# Shaping a minibinder for a Burkholderiales DUF4154 protein

The surface covered on this target, a DUF4154 domain-containing protein from Burkholderiales, is built from helices, a strand and neighboring loops. It offers aromatic and small nonpolar side chains, bordered by a lysine and several arginines.

Target sequence, possibly one domain of the protein: MSLPVVRACMRAALLAAWLGVSSWCAAQGGGQGAEYQVKAAFLYKFAGYVEWPEEAGGAVDAPFTIAVLGSEPLAVELQQVVSGRTLADRSVTVRRLRFGDSLAGVHVLFLGQAETPPPDQLRQWTRHRPVLVVSESEGALHAGSMINFVIVERRVRFEIALDTAEANGLRLSSRLLAVAQKVTAAGAP

Starting binder, a helical design of 67 residues: DDEDELESVLMELFYKMARKAADRGDEEELREVLDQFGFMFGEEQLEEMREYFEEMLEEIRRRREEE

Computed backbone of the complex, before any changes:
Amino acid sequence: MSLPVVRACMRAALLAAWLGVSSWCAAQGGGQGAEYQVKAAFLYKFAGYVEWPEEAGGAVDAPFTIAVLGSEPLAVELQQVVSGRTLADRSVTVRRLRFGDSLAGVHVLFLGQAETPPPDQLRQWTRHRPVLVVSESEGALHAGSMINFVIVERRVRFEIALDTAEANGLRLSSRLLAVAQKVTAAGAP
Amino acid sequence: DDEDELESVLMELFYKMARKAADRGDEEELREVLDQFGFMFGEEQLEEMREYFEEMLEEIRRRREEE
């Protein structure tokens, strides 16, 4: 069974799911609501293009965990995106964390703007952990983040600190690197 | 297939946002939606997105004629 046939079937199912959501839930989120919807979808996509080492995320049957620090709007949108979905045959769960909480079992850590740890503390918190650190703040790639969202001409794009990801044992797919706004091999300014 | 599921999440959001732009009658917003997602996909998915974009654009223009 070829991928084009599967995609055609999924296209029809997607349109049906769209028609089924005919509530009065007109999108109340203007520009910011759409931004977090896009970021949540990209965050889920990043997780599918990263290879974690065996020790990452706890037991083999444990859920794939995406943790959110300092962004309730993203956590809400991300919960909707991952609902009923899997990554690598694992259910996907969203956890809300505070700085300094345990990262045991976490695959992806998102750093929102509402809680911004100092760079040295962030590096120590995430150092030597196979956790994909994703952020949305200027300068975050210098503070231990591996993928940072940026806005370019009103579009959500992202930049990658490749060396930082590799130093923590993560392998980023060449397909993900090819679509990044910028990839830095040094990982530092 | 994990690759198909990841692409379906982004395609679902594309269709949702494109439909909203069309419901608002906003051709500029519709083009911005295509630009937001198009960079993430290969030629096959891009063609599907362009086809849907053209359907939505025709709907916007048809509604304007009906006023």

No binding has been measured, and every structure and outcome here is a computed prediction. Each mutant is made from, and compared with, the template, meaning the best design so far. Mutations are always in the binder.

## Helix 1 and the patch around target Y44

Problem: What does V9A, in helix 1, do to the starting design?

Solution: It causes a large predicted loss and is discarded. V9 rests against target Y44 and R85, whereas the mutant cannot be placed reliably on the target. Alanine probably leaves too little nonpolar bulk to fill this spot.

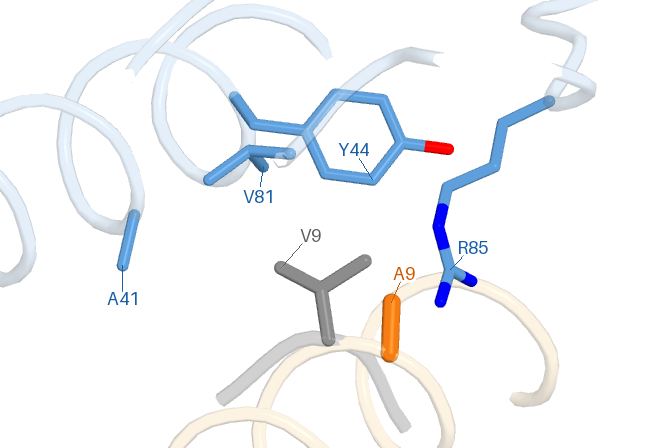
V9A, with the old side chain in gray, the new one in orange, and target A41, Y44, V81 and R85 in blue. The close-ups each come from a single predicted structure, whose polar contacts are dashed; the description keeps to bonds found in a majority of the models.

Problem: How do D2G, E5D, K16Y and R24A fare together?

Solution: The mutant is far inferior by the score, so the template stands. D2 and E5 hydrogen-bond to the backbone of target A88 and T86, respectively, K16 grazes target Q37, and R24 has no regular partner. No dependable binding mode emerges for the mutant. Weakening the hold on that target loop may contribute, but no mutation is isolated.

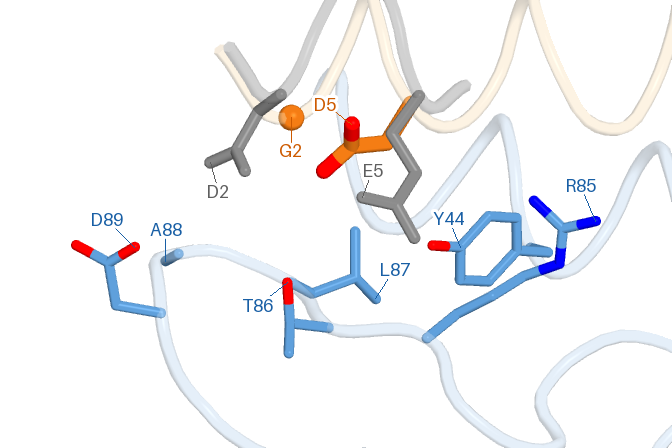
E5D and D2G, overlaid on the template's pose, near target R85, T86 and A88.

Problem: What follows from R19Q, farther along helix 1?

Solution: This mutant underperforms badly in silico and is dropped. R19 has no lasting contact with the target, yet replacing it with neutral glutamine leaves the binder's placement uncertain. The contacts do not explain this.

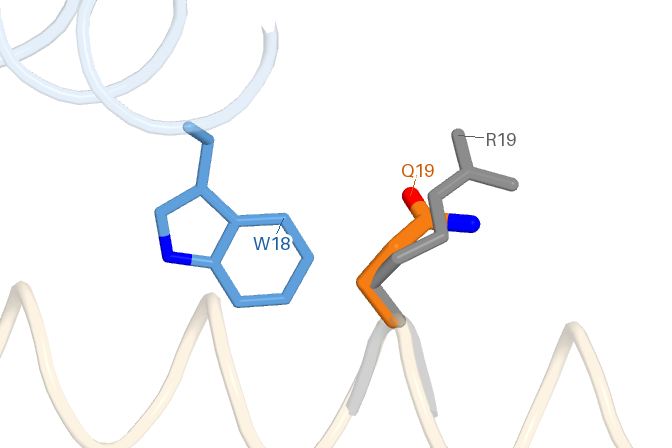
R19Q, overlaid on the template's pose, with target W18.

Problem: How does L6Q, a polar replacement in helix 1, compare?

Solution: It brings a large predicted gain and becomes the template. L6 lies against target Y44 and G48. Q6 lies against target Y44 and K45 and adds a hydrogen bond to the Y44 backbone. The binder shifts, and E5 loses its bond to target T86. Glutamine plausibly suits the site because its methylene groups still pack while its amide makes a bond that leucine cannot.

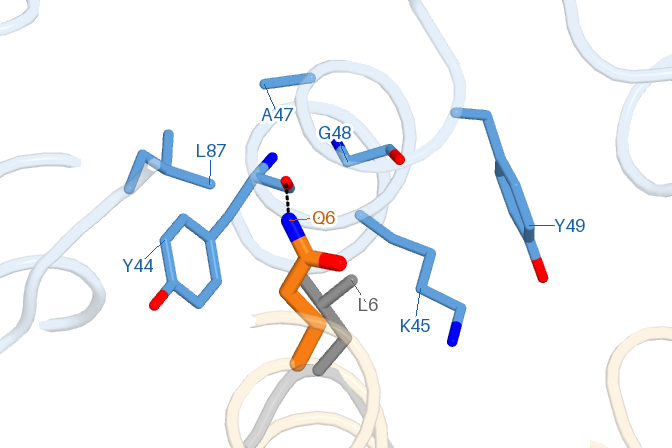
L6Q among target Y44, K45, G48 and L87.

## Helix 3 and the patch around target F42

Problem: What is the effect of M49A and E51L in helix 3?

Solution: The pair outperforms the template in silico, and both are carried forward. E51 only brushes target P4, and M49, A49 and L51 make no consistent contact. Elsewhere, E5 regains its bond to target T86, E7 forms a salt bridge with target K45, and V9 reaches target V81. The benefit appears indirect and cannot be assigned to either mutation.

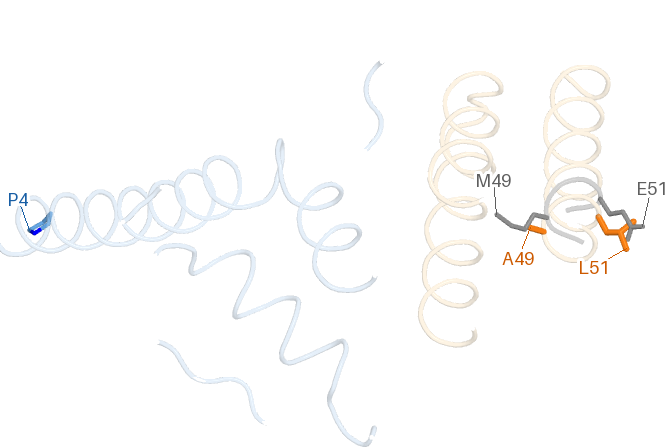
E51L and M49A, shown with target P4.

Problem: What happens with E3I, L10A, M17I and F39Y?

Solution: A large predicted loss results, and none is kept. In the template, E3 pairs with target R175, L10 covers target A41, F42 and K45, and M17 meets target V38. F39 nestles among target F42, R157, F158 and V179. The mutant has no trustworthy pose. Shrinking L10 could hollow out the nonpolar center, though the other mutations may share responsibility.

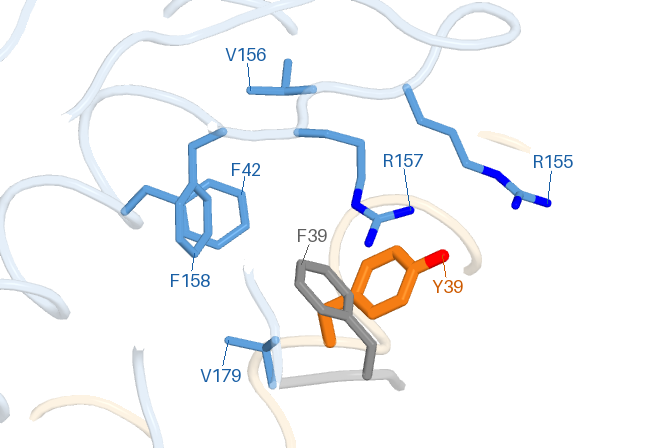
F39Y beside target F42, R157, F158 and V179.

Problem: Where do E7R, L13A, Q36F and F39L leave the design?

Solution: It is far inferior by the score, and the template stays. The mutations disturb E7's salt bridge with target K45, L13's packing against target Q37 and V38, Q36's hydrogen bond to the target V156 backbone, and F39's aromatic contacts. The new complex is too uncertain to interpret. Arginine might repel target K45, and a phenylalanine ring cannot replace an amide's hydrogen bond, but the causes remain entangled.

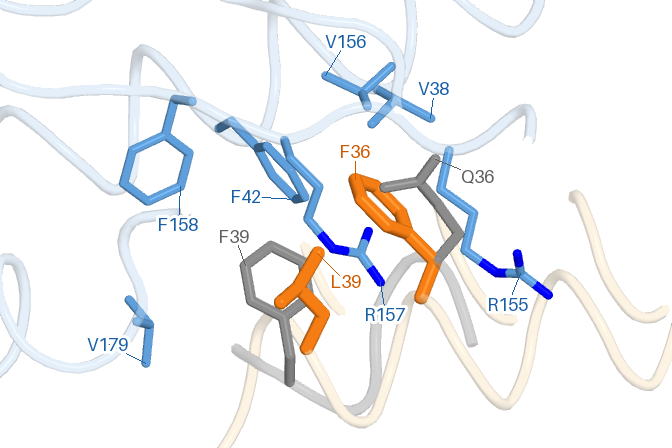
Q36F and F39L, overlaid on the template's pose, with target V38, F42, V156 and F158.

## Along the length of helix 1

Problem: How does the combination of E5Q, E7N, M17F and R24S perform?

Solution: It is superior by the score, and all four mutations enter the template. Q5 keeps E5's contacts with target R85 and the T86 backbone, adding a further hydrogen bond to T86. N7 hydrogen-bonds to target K45 in place of the salt bridge. F17 lies on target A34 and Q37 instead of V38, while S24, like R24, has no regular partner. K16 gains a bond to target Q37, and F37 leaves target F42. Neutral amides seem to suit these polar partners, although the credit belongs to the set.

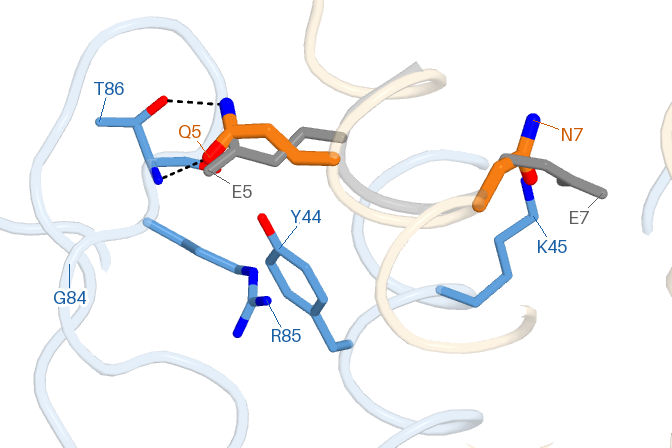
E5Q and E7N near target K45, R85 and T86.

Problem: What comes of E3S, Q5A, L13A and F39Y?

Solution: The mutant underperforms in silico and is set aside. S3 loses the salt bridge to target R175, A5 gives up the bonds to target T86, and A13 merely grazes target A41 instead of covering Q37 and V38. Y39 retains phenylalanine's packing and bonds to the target V156 backbone. The binder shifts, and despite some new contacts, Q6 and D35 lose their hydrogen bonds to target Y44 and R157, respectively. The shortened side chains may cost more than tyrosine could return.

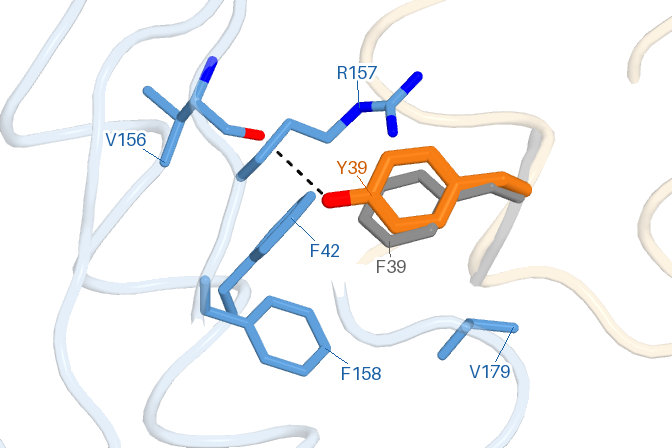
F39Y, with the template overlaid on the new pose, among target F42, V156, R157 and F158.

Problem: Does K20A alone make a difference?

Solution: It gives a predicted loss, so K20 remains. Neither lysine nor alanine holds a steady contact here, and F17 picks up packing against target W24. These contacts offer no clear reason for the result.

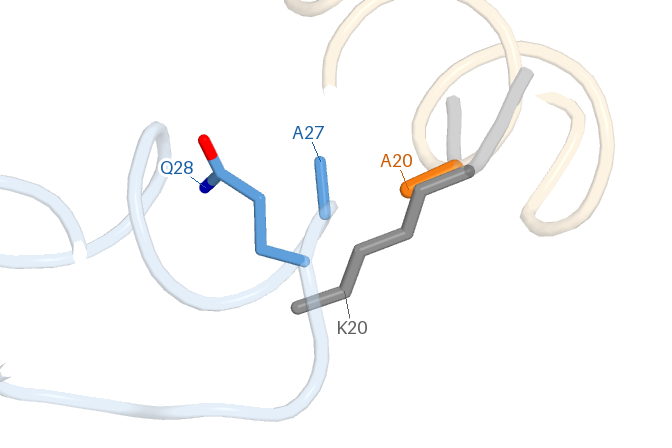
K20A, shown with target A27 and Q28.

## The polar rim and neighboring positions

Problem: What do E12N in helix 1 and G42D in a loop do?

Solution: The mutant is about level by the score and is not adopted. N12 loses E12's salt bridge with target R85, and binder position 42 has no steady partner either way. F17 and M40 gain packing against target V38 and V179, respectively. The salt bridge looks dispensable, at least in this combination.

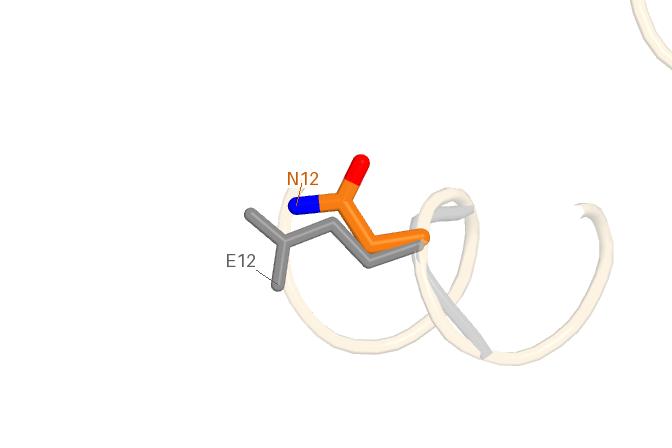
E12N, with the template overlaid on the new pose and no target residue near enough to draw.

Problem: How does the loop mutation D26S fare?

Solution: It roughly ties in silico, leaving the template unchanged. Neither aspartate nor serine engages the target consistently. A salt bridge appears between binder E28 and target R154, without evident benefit.

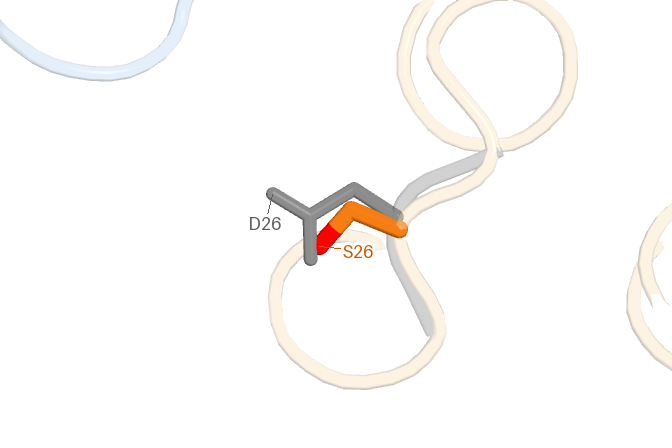
D26S, with the template overlaid on the new pose and no target residue within drawing range.

Problem: What results from D2Y, Q5D, N7D and L13Q?

Solution: This mutant is inferior by the score and is discarded. Y2 lets go of target L87 and A88, D5 of target R85 and T86, and D7 of target K45. Q13 only skims target Q37 and A41. Q6 also loses its bond to target Y44, although F17, F37 and M40 gain packing. Negative charge near basic residues is apparently not enough, and reach and geometry probably matter too.

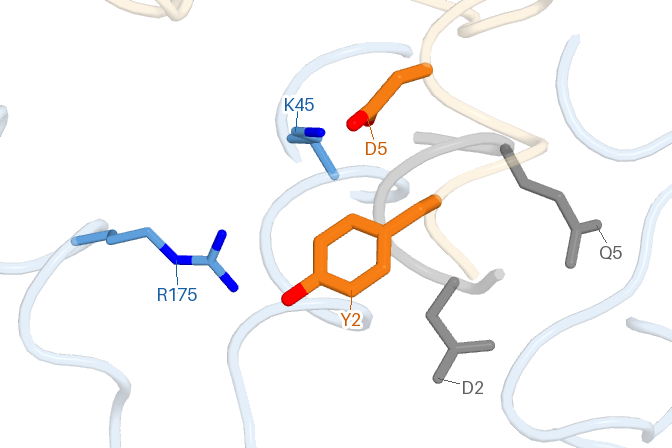
Q5D and D2Y, with the template overlaid on the new pose, shown with target K45 and R175.

Problem: What if the reversion F17M accompanies E32M in helix 2?

Solution: There is no clear predicted change, and the template is retained. M17 returns to target V38, giving up the ring's contacts with A34 and Q37. M32 trades a salt bridge with target R154 for packing against R154 and R155, presumably along their nonpolar stems. Both positions may be tolerant, or the two effects may cancel.

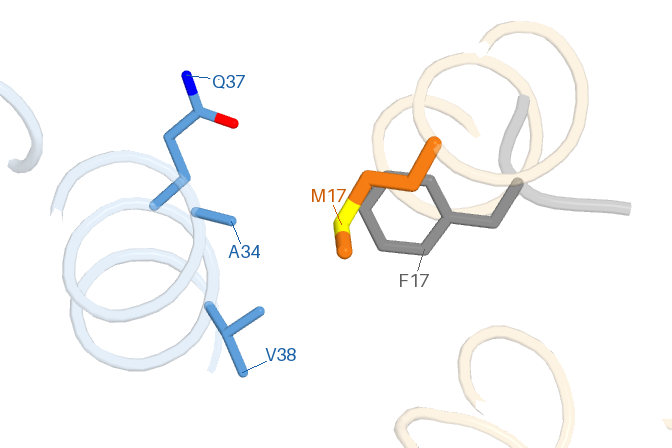
F17M beside target A34, Q37 and V38.

Problem: How does the design respond to Q5L, E12Q, L13Y and Q36L?

Solution: It underperforms by a wide margin in silico, so none is carried forward. The template uses Q5 and Q36 to hydrogen-bond to target T86 and V156, E12 to pair with target R85, and L13 to cover target Q37 and V38. The mutant finds no convincing placement. Leucine side chains cannot make those bonds, and tyrosine may crowd its site, but neither idea is tested separately.

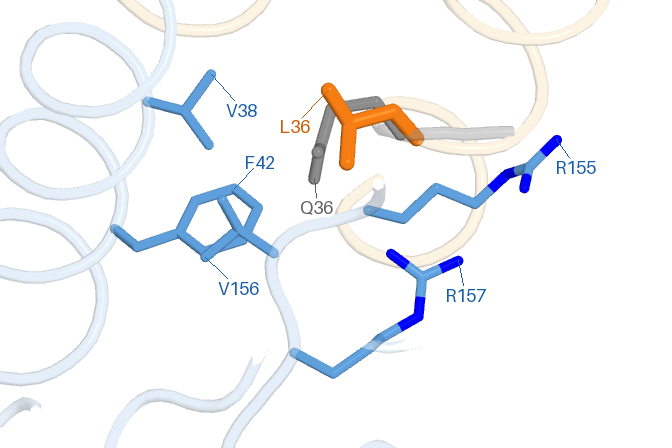
Q36L, overlaid on the template's pose, near target V38, F42 and V156.

Problem: What does E29A in helix 2 change?

Solution: The mutant about matches the template by the score and does not replace it. E29 has no regular partner, while A29 lightly brushes target W24 and A27. F17 gains contact with target V38, and E32 loses its salt bridge to target R154, again suggesting that this pairing is optional.

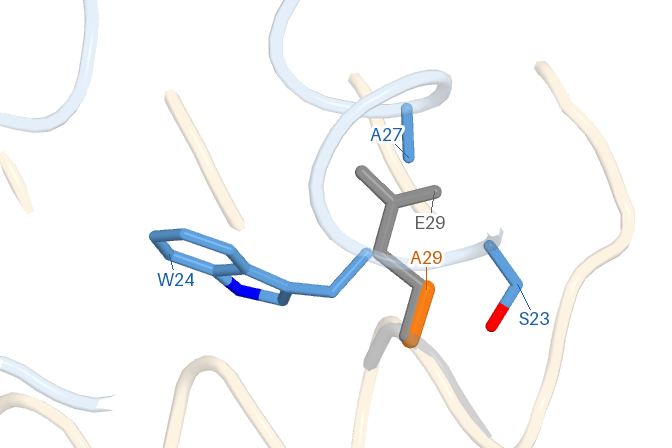
E29A, with the template overlaid on the new pose, near target S23, W24 and A27.

## The whole interface

The best design carries E5Q, L6Q, E7N, M17F, R24S, M49A and E51L, and is far superior to the start by the score, with a confidently predicted interface.

Final sequence: DDEDQQNSVLMELFYKFARKAADSGDEEELREVLDQFGFMFGEEQLEEARLYFEEMLEEIRRRREEE

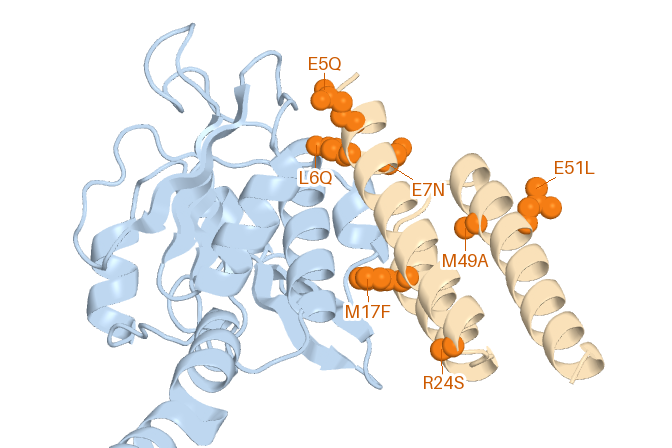
The final complex, with the target in pale blue, the binder in pale orange, and side chains that differ from the start as orange spheres.

The predictions favor a nonpolar center supplied by two binder helices. In helix 1, V9 sits by target Y44 and V81, L10 by target A41 and F42, and L13 by target Q37 and V38. In helix 2, aromatic F39 and flexible M40 cover target F42 and F158. Of these binder residues, only V9 is tested alone, and M40 is never varied.

Around that center, the predictions favor polar groups that reach the target's backbone. Glutamine at binder position 6, bonding to target Y44, has the clearest support. D2, Q5, D35 and Q36 add modelled hydrogen bonds to target A88, T86, R157 and V156, respectively, and the N7 amide engages target K45. The salt bridges from E12 and E32 seem more negotiable, and position 17 accommodates phenylalanine or methionine.

The changes to avoid, by these predictions, are trimming V9 to alanine and combinations that shrink L10, replace L13, or remove the amides of Q5 and Q36. R19 and K20 are also best retained, since mutating either brings a predicted loss even though neither steadily touches the target.